# A nanobody against a Micrococcales acyl carrier protein

## The starting interface

The starting design was a 122-residue nanobody modelled against two helical stretches and the adjoining acidic loops of an acyl carrier protein from Micrococcales. All structures were computed, so every effect on binding is a prediction rather than a measurement.

Target sequence: MDDGRLRETVLRVLGEVAPEVDVSDVDPGEDLREQFDLDSMDILNLAIGLFQATGVEIPEKDYRQIVTVDGCVDYLARTAGSS

Starting nanobody: QVQLQESGGGLVQAGGSLRLSCAAAGRTDGIPRMGWFRQAPGKEREFVGTMKISNGKTYYADSVKGRFIISRDNAKNTVYLQMNSLKPEDTAVYYCAAHYIDVSQQDFRFYWGQGTQVTVSS

Predicted starting complex, target first:
């Protein structure tokens, strides 16, 4: 799956986790918690939502890698490719 | 299972006010957000507003900002939507929604109520 489709999936899940977020305004390299006032529960929900969408488990030890949209895409691309 | 029960819908004159309630029951641990969506006939469901349960912080769609207020009771399992300065375009079925997280099963679900009709006559 290419990064463009992964990015679309990440943005869709982000909008489900935090419906107040305008995903068209997301800076993909900036920390989501700073951009949108998300907290640690929002990151947990993002990880679970990405698992529901992609089948890729994201353990809590890796949550630091998914605090940006780019980080989510990179994580998913790296992990899904190894299945 | 999470059950959401909306109440408070009805017919109201333009410029009027209405208060909706949404109570969550069942397995309510792990609900980080509760909020409101609406769907007018022939239109897609649209976001109205949401509240983070942990800190009470609220967020609104631009179309209702300044007119609608989300609040909660101290038990934290019930949220309200105070709708002021109502307009005919606010006419829709209003749905309560909640995220549910079951961390032990890595299960994430978005639960919906059955909807309550709000009709704003001119």
């Amino acid at each position: 799956m290419d990064d463009g489709r992964l990015r679309e999936t990440v943005l869709r899940v982000l909008g489900e986790v935090a419906p107040e977020v305008d995903v068209s305004d997301v800076d993909p390299g900036e920390d989501l918690r700073e951009q949108f006032d998300l907290d640690s529960m929002d990151i947990l929900n993002l990880a679970i939502g990405l698992f529901q969408a992609t089948g890729v488990e994201i353990p809590e030890k890796d949550y630091r890698q998914i605090v940006t949209v780019d980080g989510c895409v990179d994580y998913l691309a790296r992990t899904a490719g190894s299945s | 299972q999470v059950q959401l029960q909306e109440s408070g819908g009805g017919l109201v004159q333009a410029g009027g006010s209405l208060r909706l309630s949404c109570a969550a029951a069942g397995r309510t641990d792990g609900i980080p957000r509760m909020g409101w969506f609406r769907q007018a006939p022939g239109k897609e469901r649209e976001f109205v507003g949401t509240m983070k349960i942990s800190n009470g912080k609220t967020y609104y769609a631009d179309s209702v900002k300044g007119r609608f207020i989300i609040s909660r009771d101290n038990a934290k399992n019930t949220v309200y939507l105070q709708m002021n300065s109502l307009k005919p375009e606010d006419t829709a079925v209003y749905y309560c929604a909640a995220h549910y997280i079951d961390v032990s099963q890595q299960d994430f679900r978005f639960y919906w109520g059955q909807g309550t009709q709000v009709t704003v006559s001119s």

Numbering is sequential along each chain, not by an antibody scheme, and residues are the nanobody's unless assigned to the target. In CDR1, Arg33 formed salt bridges with target Glu20 and Asp42. In CDR2, Lys52, Lys57 and Tyr59 gathered around target Asp37. Framework residues Phe37 and Phe47 covered target Pro19, while CDR3 lay against the target's helices at Val17, Asn45, Ile48 and Phe51.

## CDR3 and the target helices

Step 1 combined p.His99Phe and p.Asp107Thr. His99 had hydrogen-bonded to the backbone of target Glu16 and rested on Val17, whereas Asp107 had grazed target Ile48 and Gln52. The variant ranked worse than the start, which remained the reference (the best design so far). It could not be placed reliably on the target, so contacts offered no explanation.

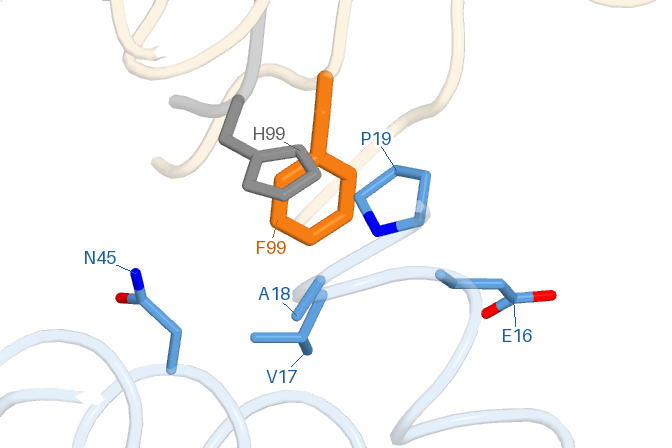
The p.His99Phe site, with the old side chain in gray, the new one in orange and target residues, including Glu16 and Val17, in blue. Each close-up shows one of several predicted models, with close polar atoms joined by dashes; the description keeps to bonds found in a majority of the models.

Step 2 paired p.His99Phe with p.Lys52Thr, replacing a lysine that had engaged the target's Asp42 carboxylate and Asp37 backbone. The predicted effect was strongly negative. No dependable binding mode emerged, and the lost salt bridge was only a possible contributor.

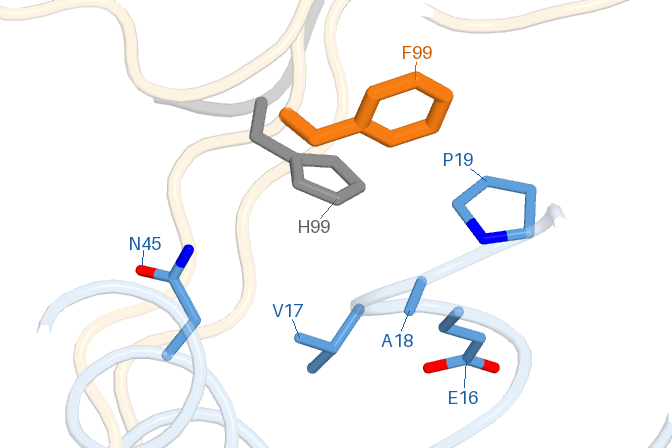
The p.His99Phe site near target Glu16 and Val17, with the variant superimposed on the earlier pose.

Step 3 introduced p.Lys57Arg, p.His99Arg, p.Ile101His and p.Phe108Ile. Besides the His99 contacts, this involved the Lys57 salt bridge to target Asp37, Ile101 against target Asn45, and Phe108 against target Val17, Ile48 and Gly49. The design scored below the reference. Its placement was uncertain, and no single mutation could be blamed.

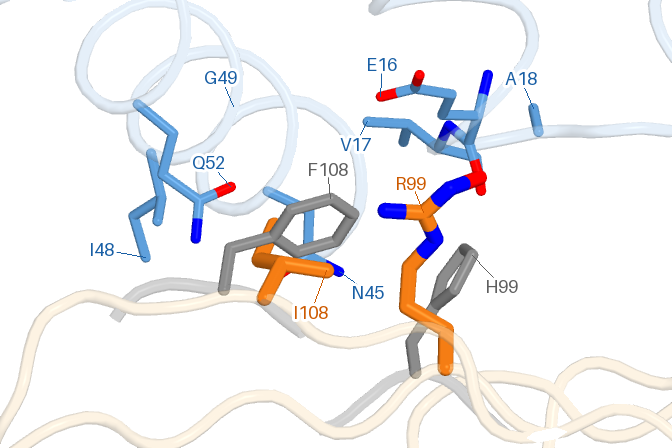
The p.Phe108Ile and p.His99Arg sites with target Glu16, Val17 and Ile48.

## CDR1 and the helical face

Step 4 made p.Pro32Tyr and p.Gln106Pro. Pro32 had scarcely reached target Asn45, while Gln106 had contacted target Phe51 and made a backbone hydrogen bond with Gln52. The pair was computed to be favorable and was carried forward. Tyr32 hydrogen-bonded to target Asp39 and Asp42 and lay against Met41, and Pro106 settled on target Ile48. The longer reach of tyrosine and the nonpolar proline ring may both have helped.

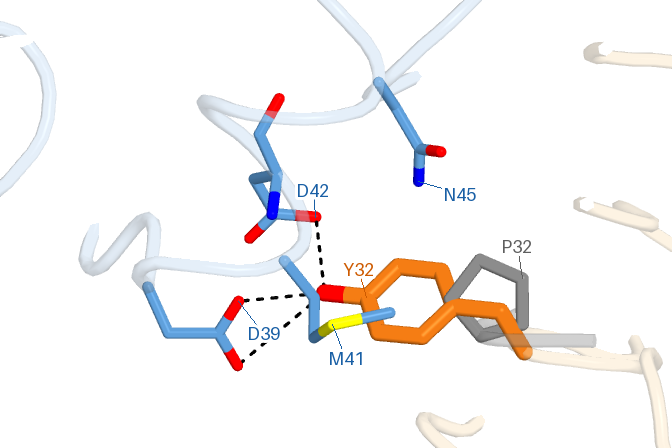
The p.Pro32Tyr site with target Asp39, Met41, Asp42 and Asn45.

Step 5 comprised p.Tyr32Glu, p.Arg33His, p.Lys52Asn and p.Tyr59His. Between them, the original residues had supplied hydrogen bonds and salt bridges to target Glu20, Asp37, Asp39 and Asp42. The variant was predicted to bind more weakly. It adopted a different pose, with His33 on target Asp39 and Met41, His59 in marginal contact, and Glu32 and Asn52 lacking stable partners. Removing positive charge while adding a carboxylate probably suited this acidic surface poorly.

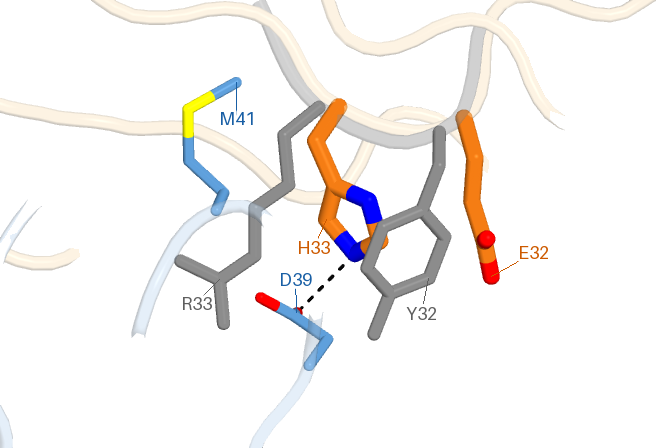
The p.Arg33His and p.Tyr32Glu sites with target Asp39 and Met41, the old binder superimposed on the new pose.

Step 6 combined p.Lys57Arg and p.Phe108Val. In the reference, Lys57 paired with target Asp37, and Phe108 lay on target Asn45 with a backbone hydrogen bond to Gln52. This design ranked far better and became the reference. Arg57 kept the salt bridge, Val108 only brushed target Gln52, and Asp107 took over the backbone bond. Tyr32 exchanged its side-chain bonds with target Asp39 and Asp42 for a bond to Asn45. Arginine may have paired better with the carboxylate, or valine may have eased crowding, but the contacts did not explain so large a gain.

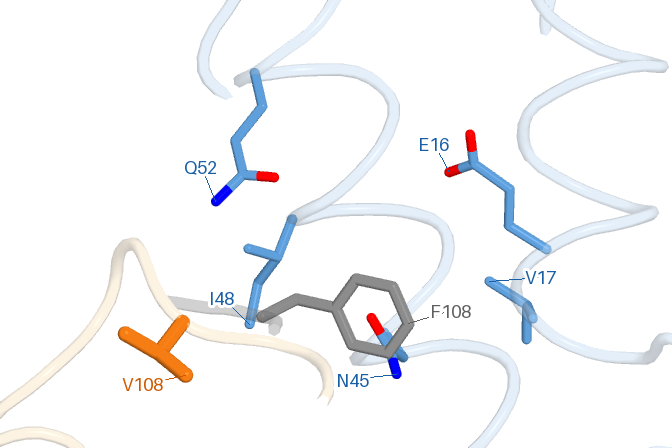
The p.Phe108Val site with target Val17, Asn45, Ile48 and Gln52.

Step 7 altered CDR3 with p.His99Phe, p.Ile101Thr, p.Asp107Ser and p.Phe110Trp. His99 had bonded to the target backbone at Glu16 and Val17, and Ile101 had touched target Met41, Leu44 and Asn45. Asp107 had held target Gln52, and Phe110 had leaned on target Glu16. The predicted effect was positive, and all four mutations entered the reference.

Phe99 packed against target Val17 and Asn45, Thr101 hydrogen-bonded to that asparagine, and Ser107 made little contact. Trp110 covered target Pro19 and bonded to the Glu16 backbone. Its indole may have replaced the donor lost with His99, which could explain why Phe99 was accommodated here but appeared in lower-ranked designs in steps 1 and 2.

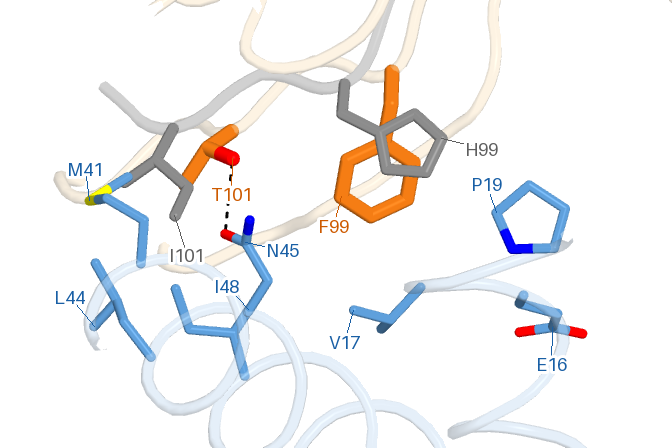
The p.His99Phe and p.Ile101Thr sites with target Val17, Met41, Leu44 and Asn45.

Step 8 made p.Pro106Glu and p.Ser107Ala. Pro106 had rested on target Ile48 and Phe51, and Ser107 had skimmed target Ile48 and Gln52. The variant scored about level with the reference and was not adopted. Glu106 retained contact with target Phe51 despite approaching the like-charged target Glu57, suggesting a tolerant edge of the interface.

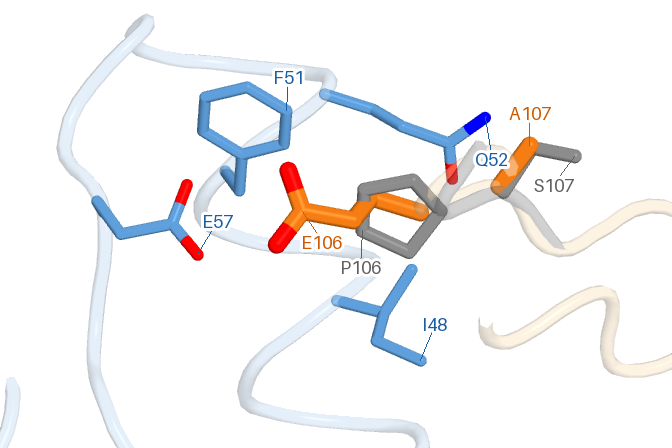
The p.Pro106Glu and p.Ser107Ala sites with target Ile48, Phe51, Gln52 and Glu57.

Step 9 joined p.Ser107Ala to p.Arg33Tyr. Arg33 had bridged target Glu20 and Asp42, bonded to the Val17 backbone and touched Ala18. The design scored far below the reference and had no reliable pose. Because Ala107 had been tolerated in step 8, the likelier cause was the loss of arginine, whose charge pairing tyrosine cannot reproduce.

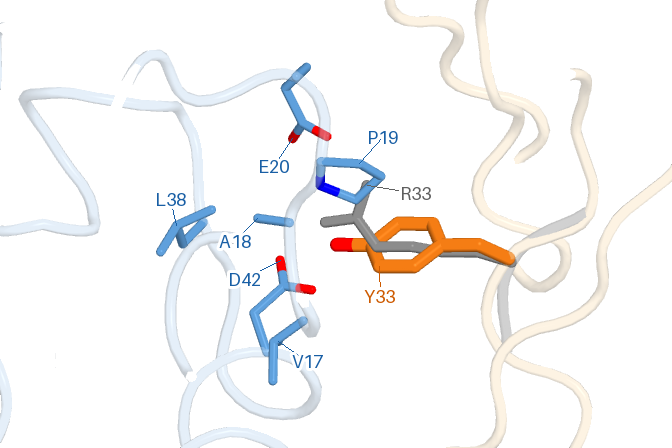
The p.Arg33Tyr site near target Val17, Glu20 and Asp42, with the variant superimposed on the earlier pose.

## The acidic loops and neighboring helices

Step 10 introduced p.Tyr32Ala, p.Tyr59Phe, p.Phe99Leu and p.Pro106Ile. Tyr32 had contacted target Asp39, Met41 and Asp42, and Tyr59 had lain on target Glu20 while bonding to Asp37. Phe99 and Pro106 had packed against the helices. The predicted effect was roughly neutral, leaving the reference in place. Ala32 made little contact, but Phe59, Leu99 and Ile106 still covered target Glu20, Val17 and Ile48, respectively. Unless opposing effects cancelled, neither the Tyr32 ring nor the Tyr59 hydroxyl was essential.

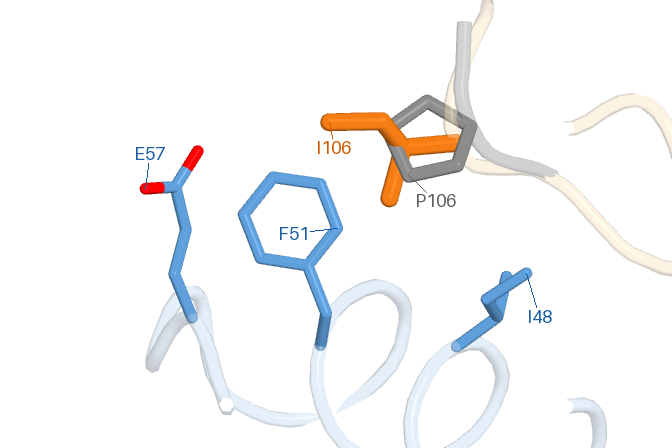
The p.Pro106Ile site with target Ile48, Phe51 and Glu57.

Step 11 combined p.Tyr59Arg and p.Thr101Ser. Tyr59 had spanned target Glu20 and Asp37, and Thr101 had both packed against and bonded to target Asn45. The pair was computed to be unfavorable. Arg59 gained a salt bridge to target Asp37, Ser101 kept only the hydrogen bond, and Tyr32 lost its packing on target Asp42. The new charge pair apparently did not compensate for losing the aromatic ring, the threonine methyl group or both.

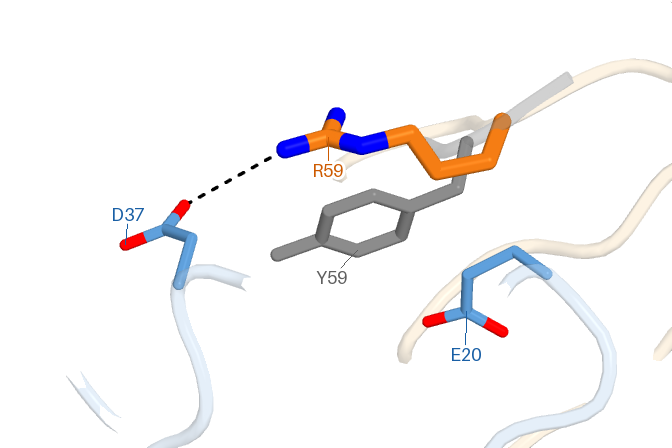
The p.Tyr59Arg site with target Glu20 and Asp37.

Step 12 replaced the same tyrosine through p.Tyr59Lys and added p.Trp110Phe, where the indole had met target Pro19 and the Glu16 backbone. Binding was predicted to be much weaker. Lys59 paired with target Asp37, but Phe110 merely rested on target Glu16, and Tyr32 shifted from target Asp39, Met41 and Asp42 to Asn45. As in steps 1 and 2, neither side chain at 99 or 110 could donate a hydrogen bond, although the mutation at 59 may also have contributed.

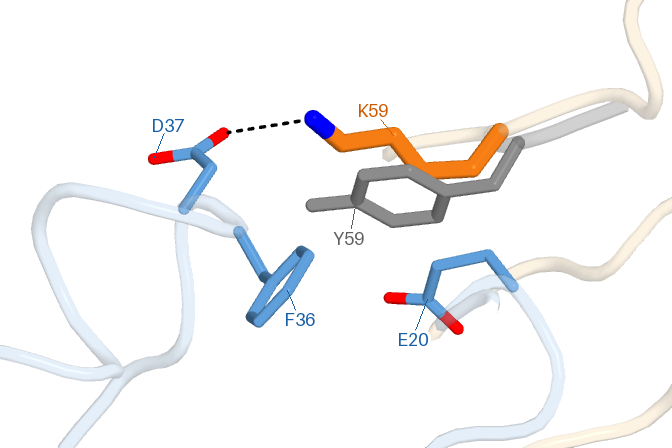
The p.Tyr59Lys site with target Glu20, Phe36 and Asp37.

Step 13 made p.Tyr32His and p.Lys52Ile. Tyr32 had bonded to target Asp39, and Lys52 had formed salt bridges with target Asp39 and Asp42. The ranking was essentially unchanged, and the reference was retained. His32 touched target Met41, while Ile52 only grazed target Glu20. The Lys52 salt bridges thus seemed dispensable in this background, for reasons the contacts did not reveal.

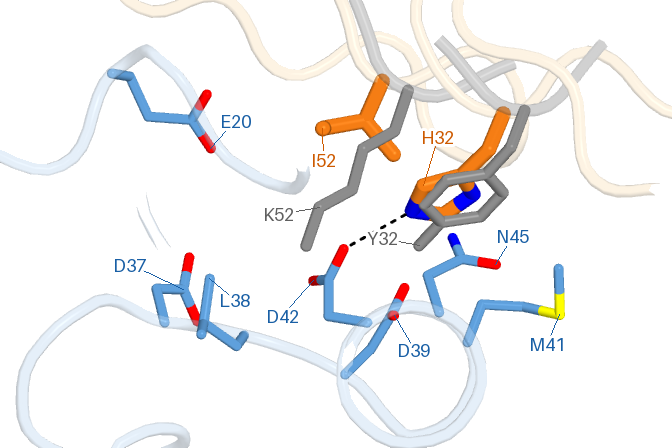
The p.Tyr32His and p.Lys52Ile sites with target Glu20, Asp39, Met41 and Asp42.

Step 14 paired p.Tyr32Asn with p.Val108Glu. Tyr32 had covered target Met41 and Asp42, and in this reference Val108 sat against target Asn45 and Ile48 with a backbone bond to Gln52. The variant ranked far worse. Asn32 made only glancing contacts, Glu108 found no stable partner, and Pro106 left target Phe51. Since position 32 had tolerated alanine and histidine, a charge beside the nonpolar target Ile48 was the more plausible cause.

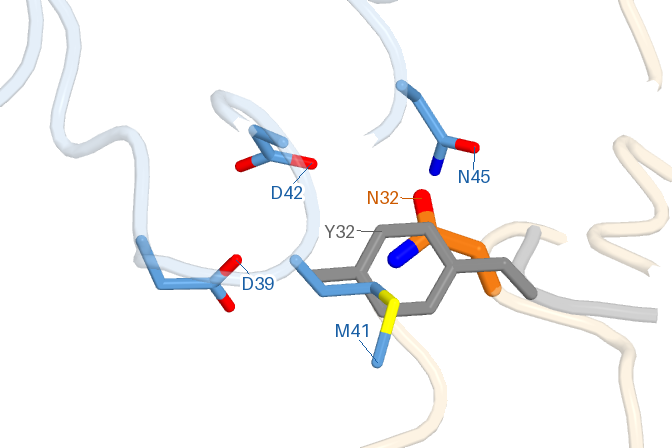
The p.Tyr32Asn site with target Asp39, Met41, Asp42 and Asn45.

Step 15 comprised p.Arg57Ala, p.Tyr59His, p.Pro106Ile and p.Val108Leu. Arg57 and Tyr59 had both held target Asp37, while Pro106 and Val108 had shared target Ile48. The combination was computed to be strongly unfavorable. Ile106 and Leu108 preserved the helix packing, and Leu108 also reached target Gly49, but neither Ala57 nor His59 engaged target Asp37. Releasing that aspartate was the likeliest cost.

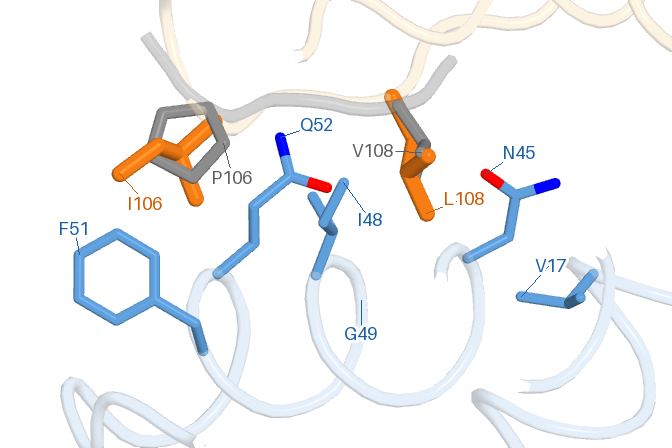
The p.Val108Leu and p.Pro106Ile sites with target Asn45, Ile48, Gly49 and Phe51.

Step 16 introduced p.Lys52Asn and p.Thr101Gln. Lys52 had engaged target Asp39, Asp42 and the Asp37 backbone, and Thr101 had met target Asn45. The design scored below the reference. Asn52 bonded to target Asp39, and Gln101 bonded to target Asn45 while reaching Ile48, but Arg33 lost its bond to the target's Val17 backbone. Given step 13, lost charge alone seemed an insufficient explanation, and the longer glutamine may have shifted the fit.

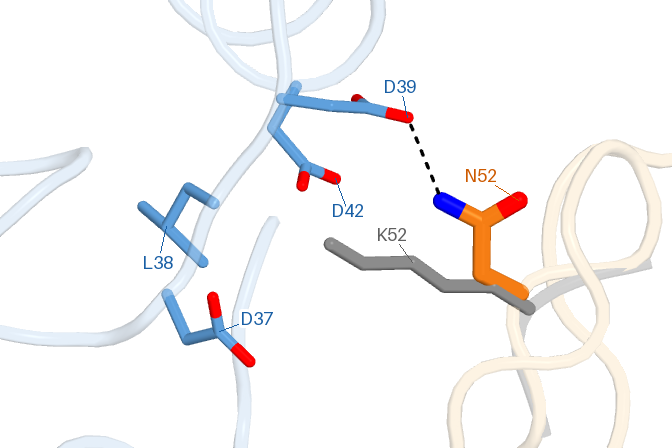
The p.Lys52Asn site with target Asp37, Leu38, Asp39 and Asp42.

## The whole interface

The best design overall came from step 7 and ranked far better than the start, with a confidently predicted interface. It carried p.Pro32Tyr, p.Lys57Arg, p.His99Phe, p.Ile101Thr, p.Gln106Pro, p.Asp107Ser, p.Phe108Val and p.Phe110Trp.

Final nanobody: QVQLQESGGGLVQAGGSLRLSCAAAGRTDGIYRMGWFRQAPGKEREFVGTMKISNGRTYYADSVKGRFIISRDNAKNTVYLQMNSLKPEDTAVYYCAAFYTDVSQPSVRWYWGQGTQVTVSS

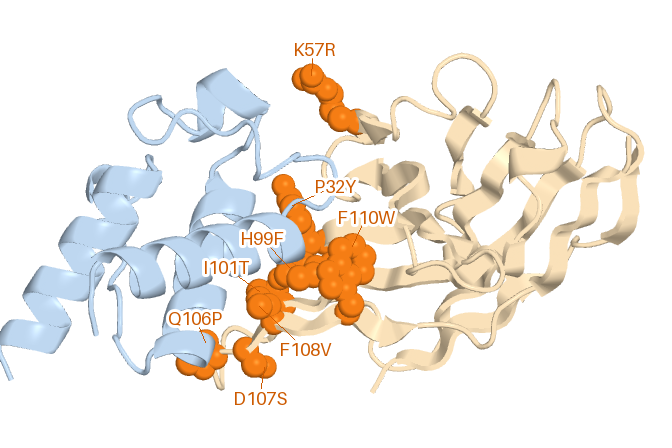
The final complex, with the target in pale blue, the nanobody in pale orange and side chains differing from the start as orange spheres.

Because mutations were always made in groups, preferences at single positions remain inferences. At the acidic loops, the predictions favored Arg33 between target Glu20 and Asp42, Arg57 on target Asp37, and tyrosine or phenylalanine at 59 over target Glu20. Framework Phe37 and Phe47 covered target Pro19 but were never varied. Along the helices, the predictions favored a hydrophobic residue at 99 on target Val17, accompanied by Trp110 bonding to the target's Glu16 backbone. They also favored threonine at 101 on target Asn45 and a compact, nonpolar valine at 108 beside target Ile48. Positions 32, 106 and 107 were more permissive, and the evidence at 52 was mixed.

The predictions disfavored designs that removed the positive charge at 33 or 57, placed a carboxylate at 108, or left both 99 and 110 without a side-chain hydrogen-bond donor. Even against this acidic target, designs that traded the ring at 59 for another positive charge ranked worse.